Interviewer: A tryptophan sits on a loop at this site, offering a binder the broadest ring system of any amino acid. It belongs to our target, a DUF1905 domain-containing protein from Cryobacterium zongtaii.

The target sequence is: MGPTFTFTTALWNTESMNAWVFVSLPADQSDEIRELTDGLRVGFGSQRVRVAINDSRWATSIFPESATGRFVLPVKKAIRQAEKIDVGDTATVTVELVL

The starting nanobody is: QVQLVESGGGLVQPGRSLRLSCAASGYTISDSLMAWYRQAPGKQRELVASILDSDDTYYADSVKGRFTISRDNGKNTVYLQMNSLKPEDTAVYYCNVFLTDYWGQGTQVTVSS

Predicted starting complex, target first:
């Protein structure tokens, strides 16, 4: 079981009325993840994770956001529909690193 | 250093097709979130399409059904297949590593009768 992080934050979307919706990991947790995974991340610095929101569990990647230094996590439409959350709503998210 | 180079733009008549390419160097794009944006003169840059490392895709409503984003990790390249082009698709098209400052210099697409 890899390192696990829990946070509560609002869902947000990208600038131009698109379908992709994200949550941002807190800066301190993002720094810790970056430190734990130094040298292990692929591409432009993504990190594979297992995610939990309420009853939903899925695997995805978190991606670095240059402007903030935080990781962001995409929240698929199917998850948003199952959990009845969308842009502007707050969710408690648990992220487990897959090392 | 990371470089993104777009190609494949040009002048075409309405109803025709173009395929844009974005070749990346300096890093591999596998497991990256890649995007195509466009900017017409006097307008704000807008997200056209994006592709996750899982190959899940997003398309702006204005291009859905006509454009297809894809990638070839072996060639470290992302593509935008643009079918049924319309004059309103006229813009400079940019490749971007989503949510980063890594941008290409753009390729011009002009759709004109």
């Amino acid at each position: 079981m890899g390192p696990t992080f829990t946070f509560t934050t609002a869902l947000w979307n990208t600038e131009s009325m698109n379908a992709w919706v994200f949550v941002s990991l807190p800066a301190d947790q993002s720094d810790e993840i970056r430190e734990l995974t130094d040298g292990l991340r692929v591409g432009f610095g993504s990190q594979r994770v297992r995610v939990a929101i309420n009853d939903s569990r899925w695997a995805t990647s978190i991606f670095p956001e240059s402007a903030t230094g935080r990781f962001v996590l995409p929240v698929k439409k199917a998850i948003r529909q199952a959990e009845k959350i969308d842009v502007g709503d707050t969710a408690t998210v648990t992220v487990e690193l897959v090392l | 250093q990371v470089q993104l180079v777009e190609s494949g733009g040009g002048l075409v008549q309405p109803g025709r097709s173009l395929r844009l390419s974005c070749a990346a160097s300096g890093y591999t794009i596998s497991d990256s979130l890649m995007a195509w944006y466009r900017q017409a003169p006097g307008k704000q840059r807008e997200l056209v399409a994006s592709i996750l490392d899982s190959d899940d895709t997003y398309y702006a409503d204005s291009v859905k059904g006509r454009f297809t984003i894809s990638r070839d990790n072996g060639k470290n390249t992302v593509y935008l297949q643009m079918n049924s082009l319309k004059p309103e698709d006229t813009a400079v098209y940019y490749c971007n590593v989503f949510l980063t400052d890594y941008w290409g210099q753009g390729t011009q697409v002009t759709v004109s009768s």

How do they meet?

Designer: Every structure and every effect of a mutation here is computed, not measured. Numbering runs sequentially along each chain, without an antibody scheme. The binder's CDR2 lies against that tryptophan, W20, while CDR1 and CDR3 share the target's F22, F44 and F63.

Interviewer: What does L33Y/D101L do to the binder?

Designer: It ranks lower than the start. L33 in CDR1 normally rests on target F22 and F63, and D101 in CDR3 grazes target S66. The variant has no reliable pose, so contacts cannot tell us which mutation is responsible.

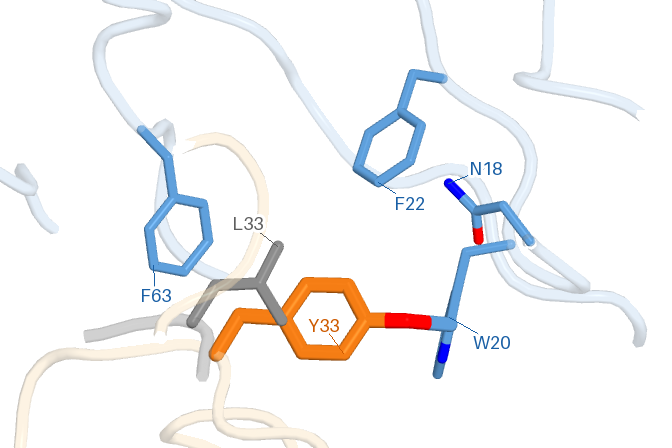
L33Y near target W20, F22 and F63, with the old side chain gray, the new one orange and target residues blue. Each close-up shows one of several predicted models, with close polar atoms joined by dashes; only those that persist from model to model count as bonds in the text.

Interviewer: And I29Y/S50Y?

Designer: Predicted binding is reduced. In the start, I29 leans on target F44 and S50 hydrogen-bonds to target W20. Either tyrosine might be too bulky, but the variant's placement is too uncertain to say.

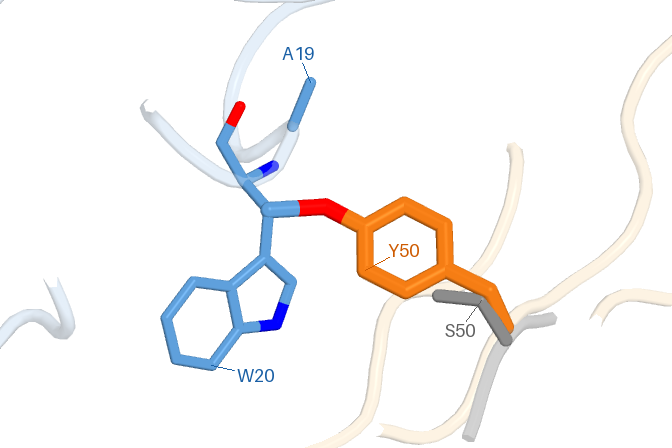
S50Y beside target A19 and W20.

Interviewer: How about L52W/T100Q?

Designer: Predicted binding is essentially unchanged, so the start stays. W52 keeps leucine's contacts with target W20 and P74 and adds T60 and K76. Q100 reaches target F44 and bonds to the P64 backbone. Binder D56 and Y58 lose contacts, however, which may cancel the gains.

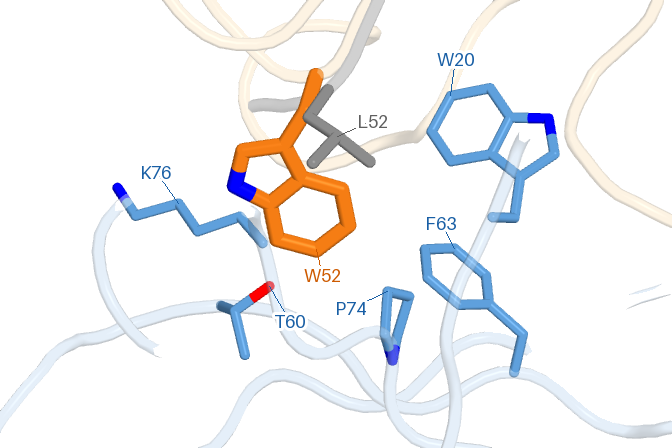
L52W among target W20, T60, P74 and K76, with the old binder laid onto the new pose.

Interviewer: What about L33K alone?

Designer: It is predicted to bind worse. No dependable pose emerges, but the leucine it replaces lies against target F22 and F63, where burying a charge is probably costly.

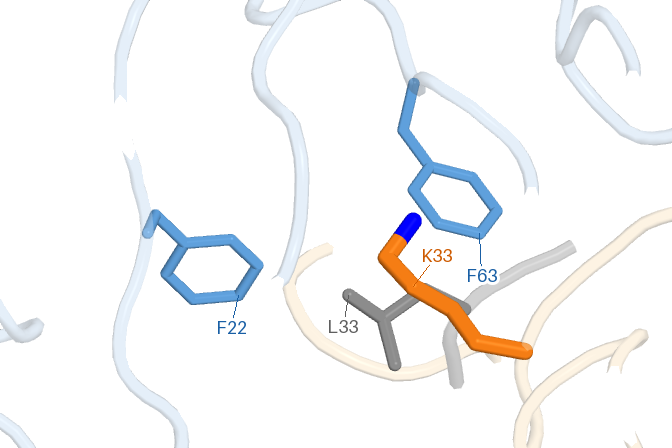
L33K beside target F22 and F63.

Interviewer: And F98N/D101H, in CDR3?

Designer: That ranks lower. F98 ordinarily sits against target T14 and F22, and a small polar asparagine would plausibly cover them poorly. With D101 also changed and no trustworthy pose, that remains a guess.

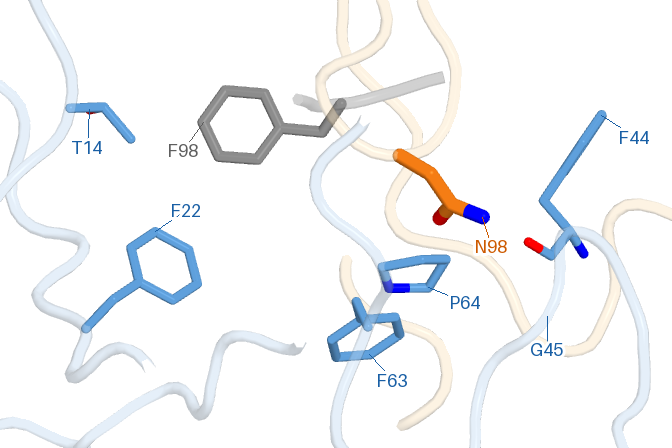
F98N near target T14 and F22, with the variant laid onto the earlier design's pose.

Interviewer: What happens with D56E/T57A?

Designer: Predicted binding is improved, and this becomes the current lead. Locally little changes: residue 56 still lies on target W20, and 57 still just brushes it. Elsewhere, binder D53 gains a salt bridge with target R48, while Y58 loses its hydrogen bond to the target's M17 backbone. The bridge may help, but neither mutation can be credited alone.

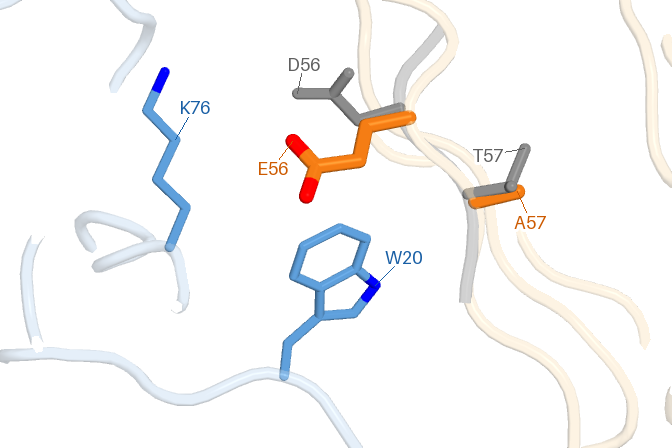
D56E/T57A with target W20 and K76.

Interviewer: Building on that, Y58K?

Designer: It ranks about the same and is not kept. Lysine lies along target N18, A19 and W20 just as tyrosine does, suggesting that its long carbon chain can stand in for the ring.

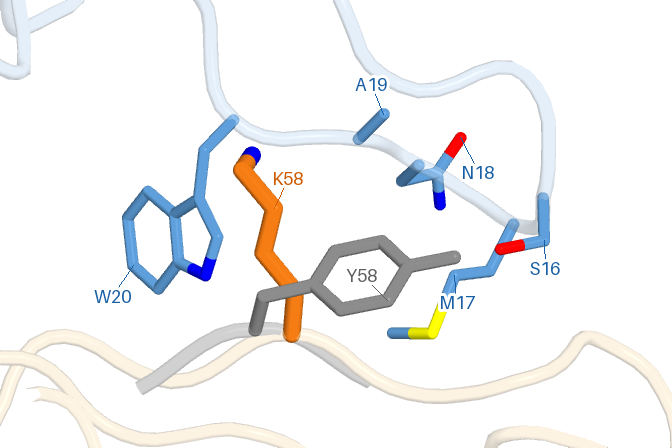
Y58K against target N18, A19 and W20.

Interviewer: And S54D?

Designer: This design is predicted to bind better and takes over as the current lead. Serine has no stable partner, whereas aspartate forms a salt bridge with target K76. Binder E56 now pairs with that lysine too, and D53 trades its bridge to target R48 for contact with F63. Negative charge around K76 is the likely benefit.

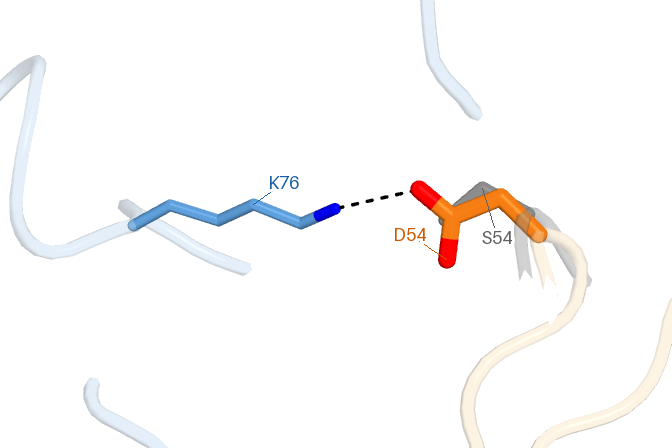
S54D beside target K76.

Interviewer: What comes of A57P/F98V?

Designer: It ranks far lower. F98 covers target T14 and W20 in the current lead, but valine meets M17 instead, and P57 has no lasting contact. The binder shifts, breaking the bridge from D54 to target K76. The missing ring, proline's backbone constraint or both could be responsible.

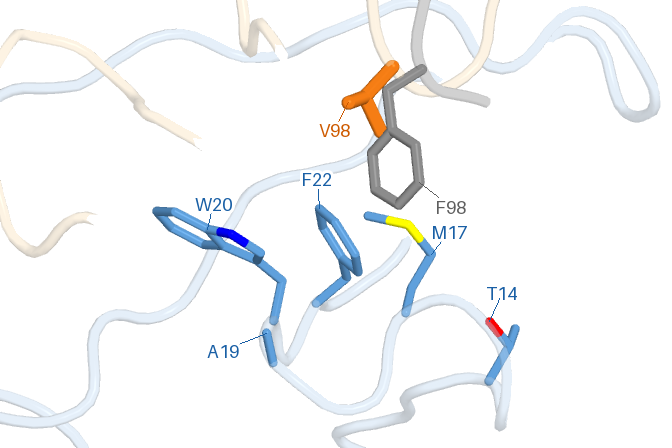
F98V among target T14, M17, W20 and F22.

Interviewer: How does D31G/S50Y fare?

Designer: Predicted binding is sharply reduced. G31 loses the backbone hydrogen bond that D31 makes to target S46. Y50 lies on target W20 and bonds to its backbone, but the pose moves. Glycine may loosen CDR1, or tyrosine may need more room than serine's place allows.

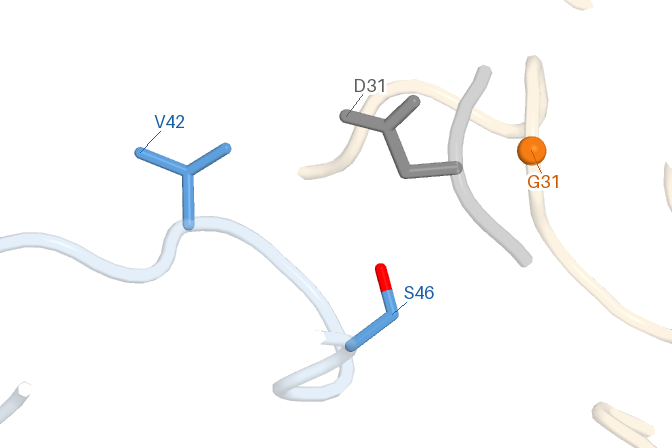
D31G near target V42 and S46.

Interviewer: And S32N/D101K?

Designer: It is predicted to bind much worse. N32 sits more firmly on target F63 than serine does, but K101 gives up aspartate's contact and backbone hydrogen bond with target S66. Binder E56 also loses its bridge to target K76. Those polar losses may outweigh the added packing.

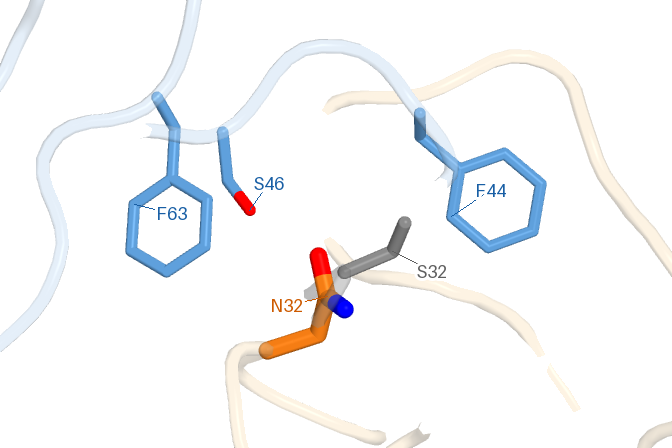
S32N near target F44, S46 and F63.

Interviewer: What about L52I/Y102W?

Designer: That ranks far lower, although both residues gain contacts: I52 adds target P74 to W20, and W102 adds target G43 to F44. The pose shifts, and while binder D31 gains a bridge to target R48, its bond to S46 goes, as does the bridge from E56 to target K76. Even conservative changes of shape can apparently unsettle other contacts.

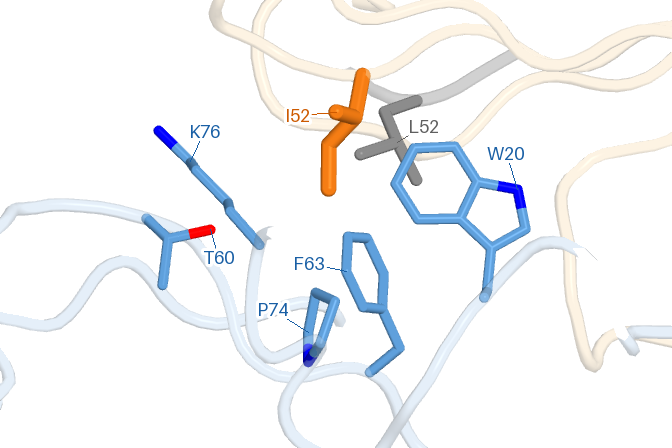
L52I among target W20, F63 and P74.

Interviewer: What does S32A/L33F do?

Designer: It ranks higher and becomes the current lead. F33 keeps leucine's contacts with target F22 and F63 and also reaches W20, while binder L52 gains target F63 and P74. A32, like serine, only skims target F44 and F63. A nonpolar ring joining an aromatic cluster is an attractive explanation, though alanine may contribute.

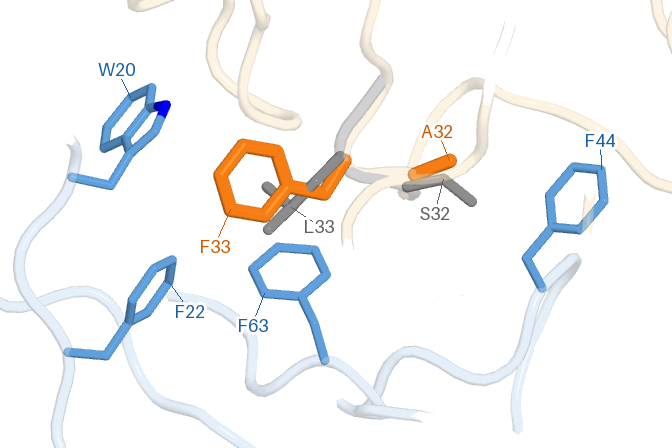
S32A/L33F with target W20, F22, F44 and F63.

Interviewer: And T28N/F33I from there?

Designer: Predicted binding is reduced. Residue 28 stays at the fringe of target G43 and F44, but I33 no longer reaches target W20. Binder L52 loses its recent gains, and D53 its hydrogen bond to target S61. This fits a preference for phenylalanine at 33 without isolating it.

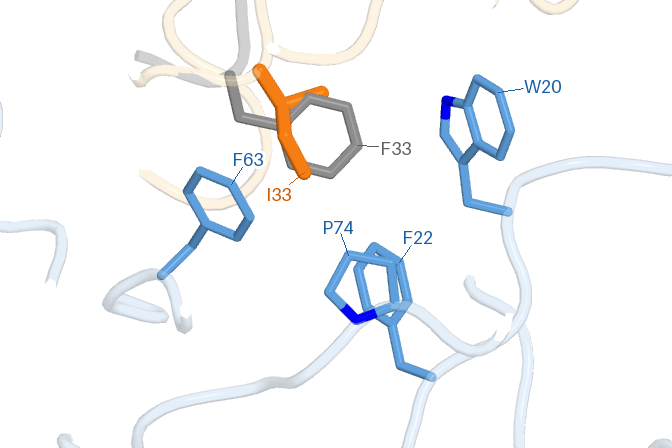
F33I among target W20, F22 and F63.

Interviewer: How about A32G?

Designer: It is predicted to bind far worse. Locally, only a faint touch on target F44 disappears, which hardly explains so large a drop. Contacts rearrange elsewhere, with binder D53 leaving target F63 and E56 losing its bridge to target K76. Glycine's flexibility may leave CDR1 less able to hold its shape.

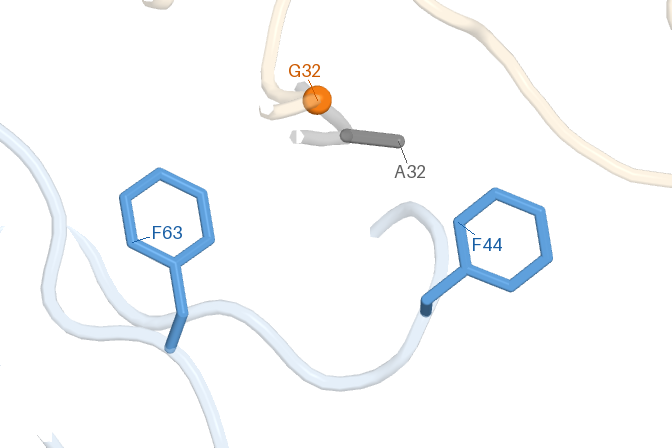
A32G near target F44 and F63.

Interviewer: What happens with T28S/E56D?

Designer: Predicted binding is improved, and both mutations carry forward. The contacts don't show why: S28 brushes target G43 and F44 as threonine does, and D56 keeps glutamate's contact with target W20 and bridge to K76. Position 56 is back to its starting residue, so the earlier gain from D56E/T57A need not reflect a preference for glutamate.

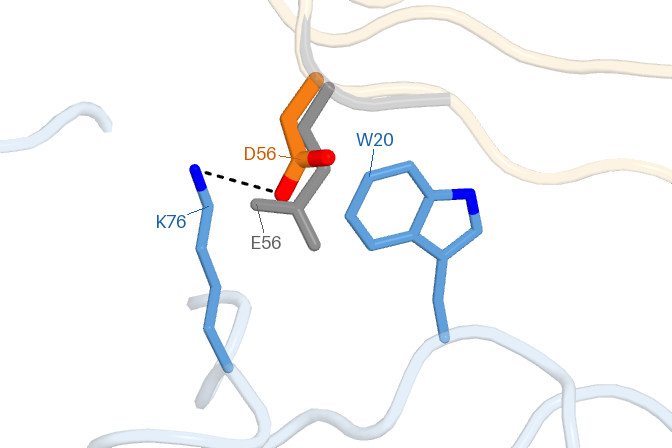
E56D beside target W20 and K76.

Interviewer: And L99F/T100V?

Designer: It ranks far lower. F99 retains leucine's contacts with target F22, E65 and the S66 backbone and adds M17 and V72, while V100 settles on target F44. However, binder F98 comes off target F22, and D53 and Y58 also lose contacts. The new packing may come at the expense of better-placed residues.

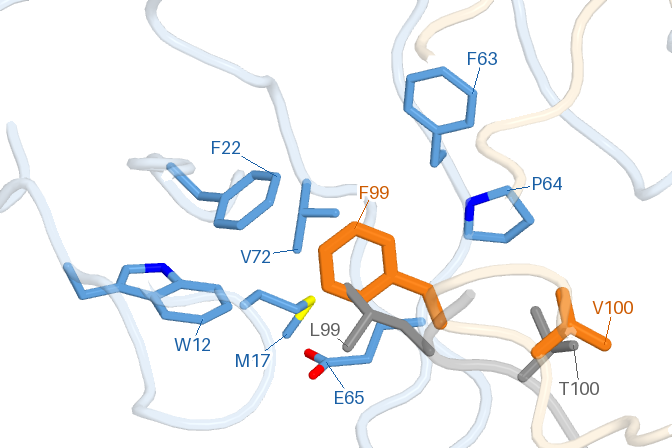
L99F/T100V near target M17, F22, E65 and V72.

Interviewer: What about D53P/Y58K?

Designer: This design is predicted to bind better and becomes the current lead. P53 stays on target F63 but gives up aspartate's hydrogen bond to S61. Binder D31 gains hydrogen bonds to target S61 and S46, and Y27 gains target V42. K58 keeps tyrosine's partners. Since Y58K alone is neutral in an earlier background, proline may be helping by stiffening CDR2, though the two could act together.

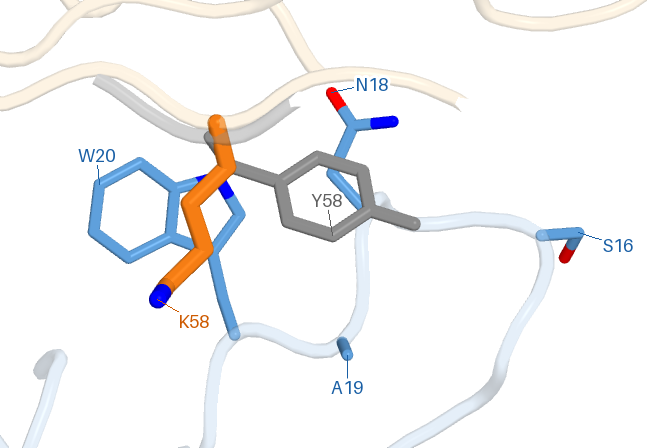
Y58K alongside target S16, N18, A19 and W20.

Interviewer: Which design is best overall?

Designer: That last one, which ranks far higher than the start and has a confidently predicted interface. It carries T28S/S32A/L33F/D53P/S54D/T57A/Y58K.

Its sequence is: QVQLVESGGGLVQPGRSLRLSCAASGYSISDAFMAWYRQAPGKQRELVASILPDDDAKYADSVKGRFTISRDNGKNTVYLQMNSLKPEDTAVYYCNVFLTDYWGQGTQVTVSS

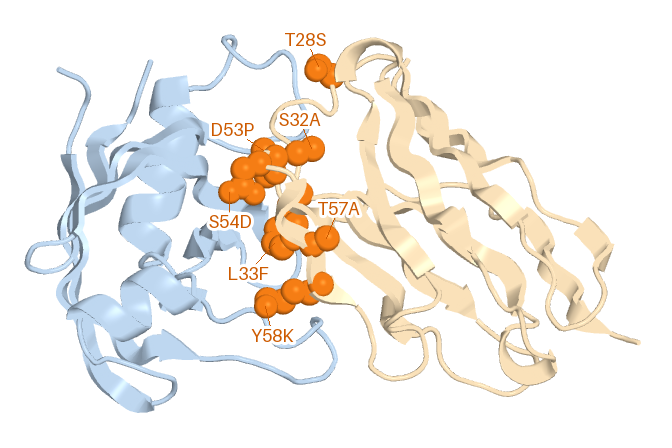
The whole final complex, with the target pale blue, the binder pale orange and side chains that differ from the start as orange spheres.

Interviewer: So what does this target want from a binder?

Designer: The predictions favor a nonpolar center fitted to its aromatic residues. That means phenylalanine at binder position 33 against target W20, F22 and F63, supported by L52, P53 and F98, with binder V2, Y27, V97 and Y102 around target F44.

Around that center, they favor acidic side chains at binder 54 and 56 facing target K76, and aspartate at 31 for target S46, R48 and S61. A small serine at 50 bonds to target W20, and the backbones of L99 and D101 hold target S66. Position 32 does well with alanine, and 58 accepts tyrosine or lysine.

They argue most directly against lysine at 33 and glycine at 32. Paired mutations also caution against tyrosine at 50, removing the ring at 98 and replacing D101. Extra contact is no guarantee of better predicted binding, since designs with larger rings at 99 or 102 gain locally yet rank far lower, with established contacts lost elsewhere.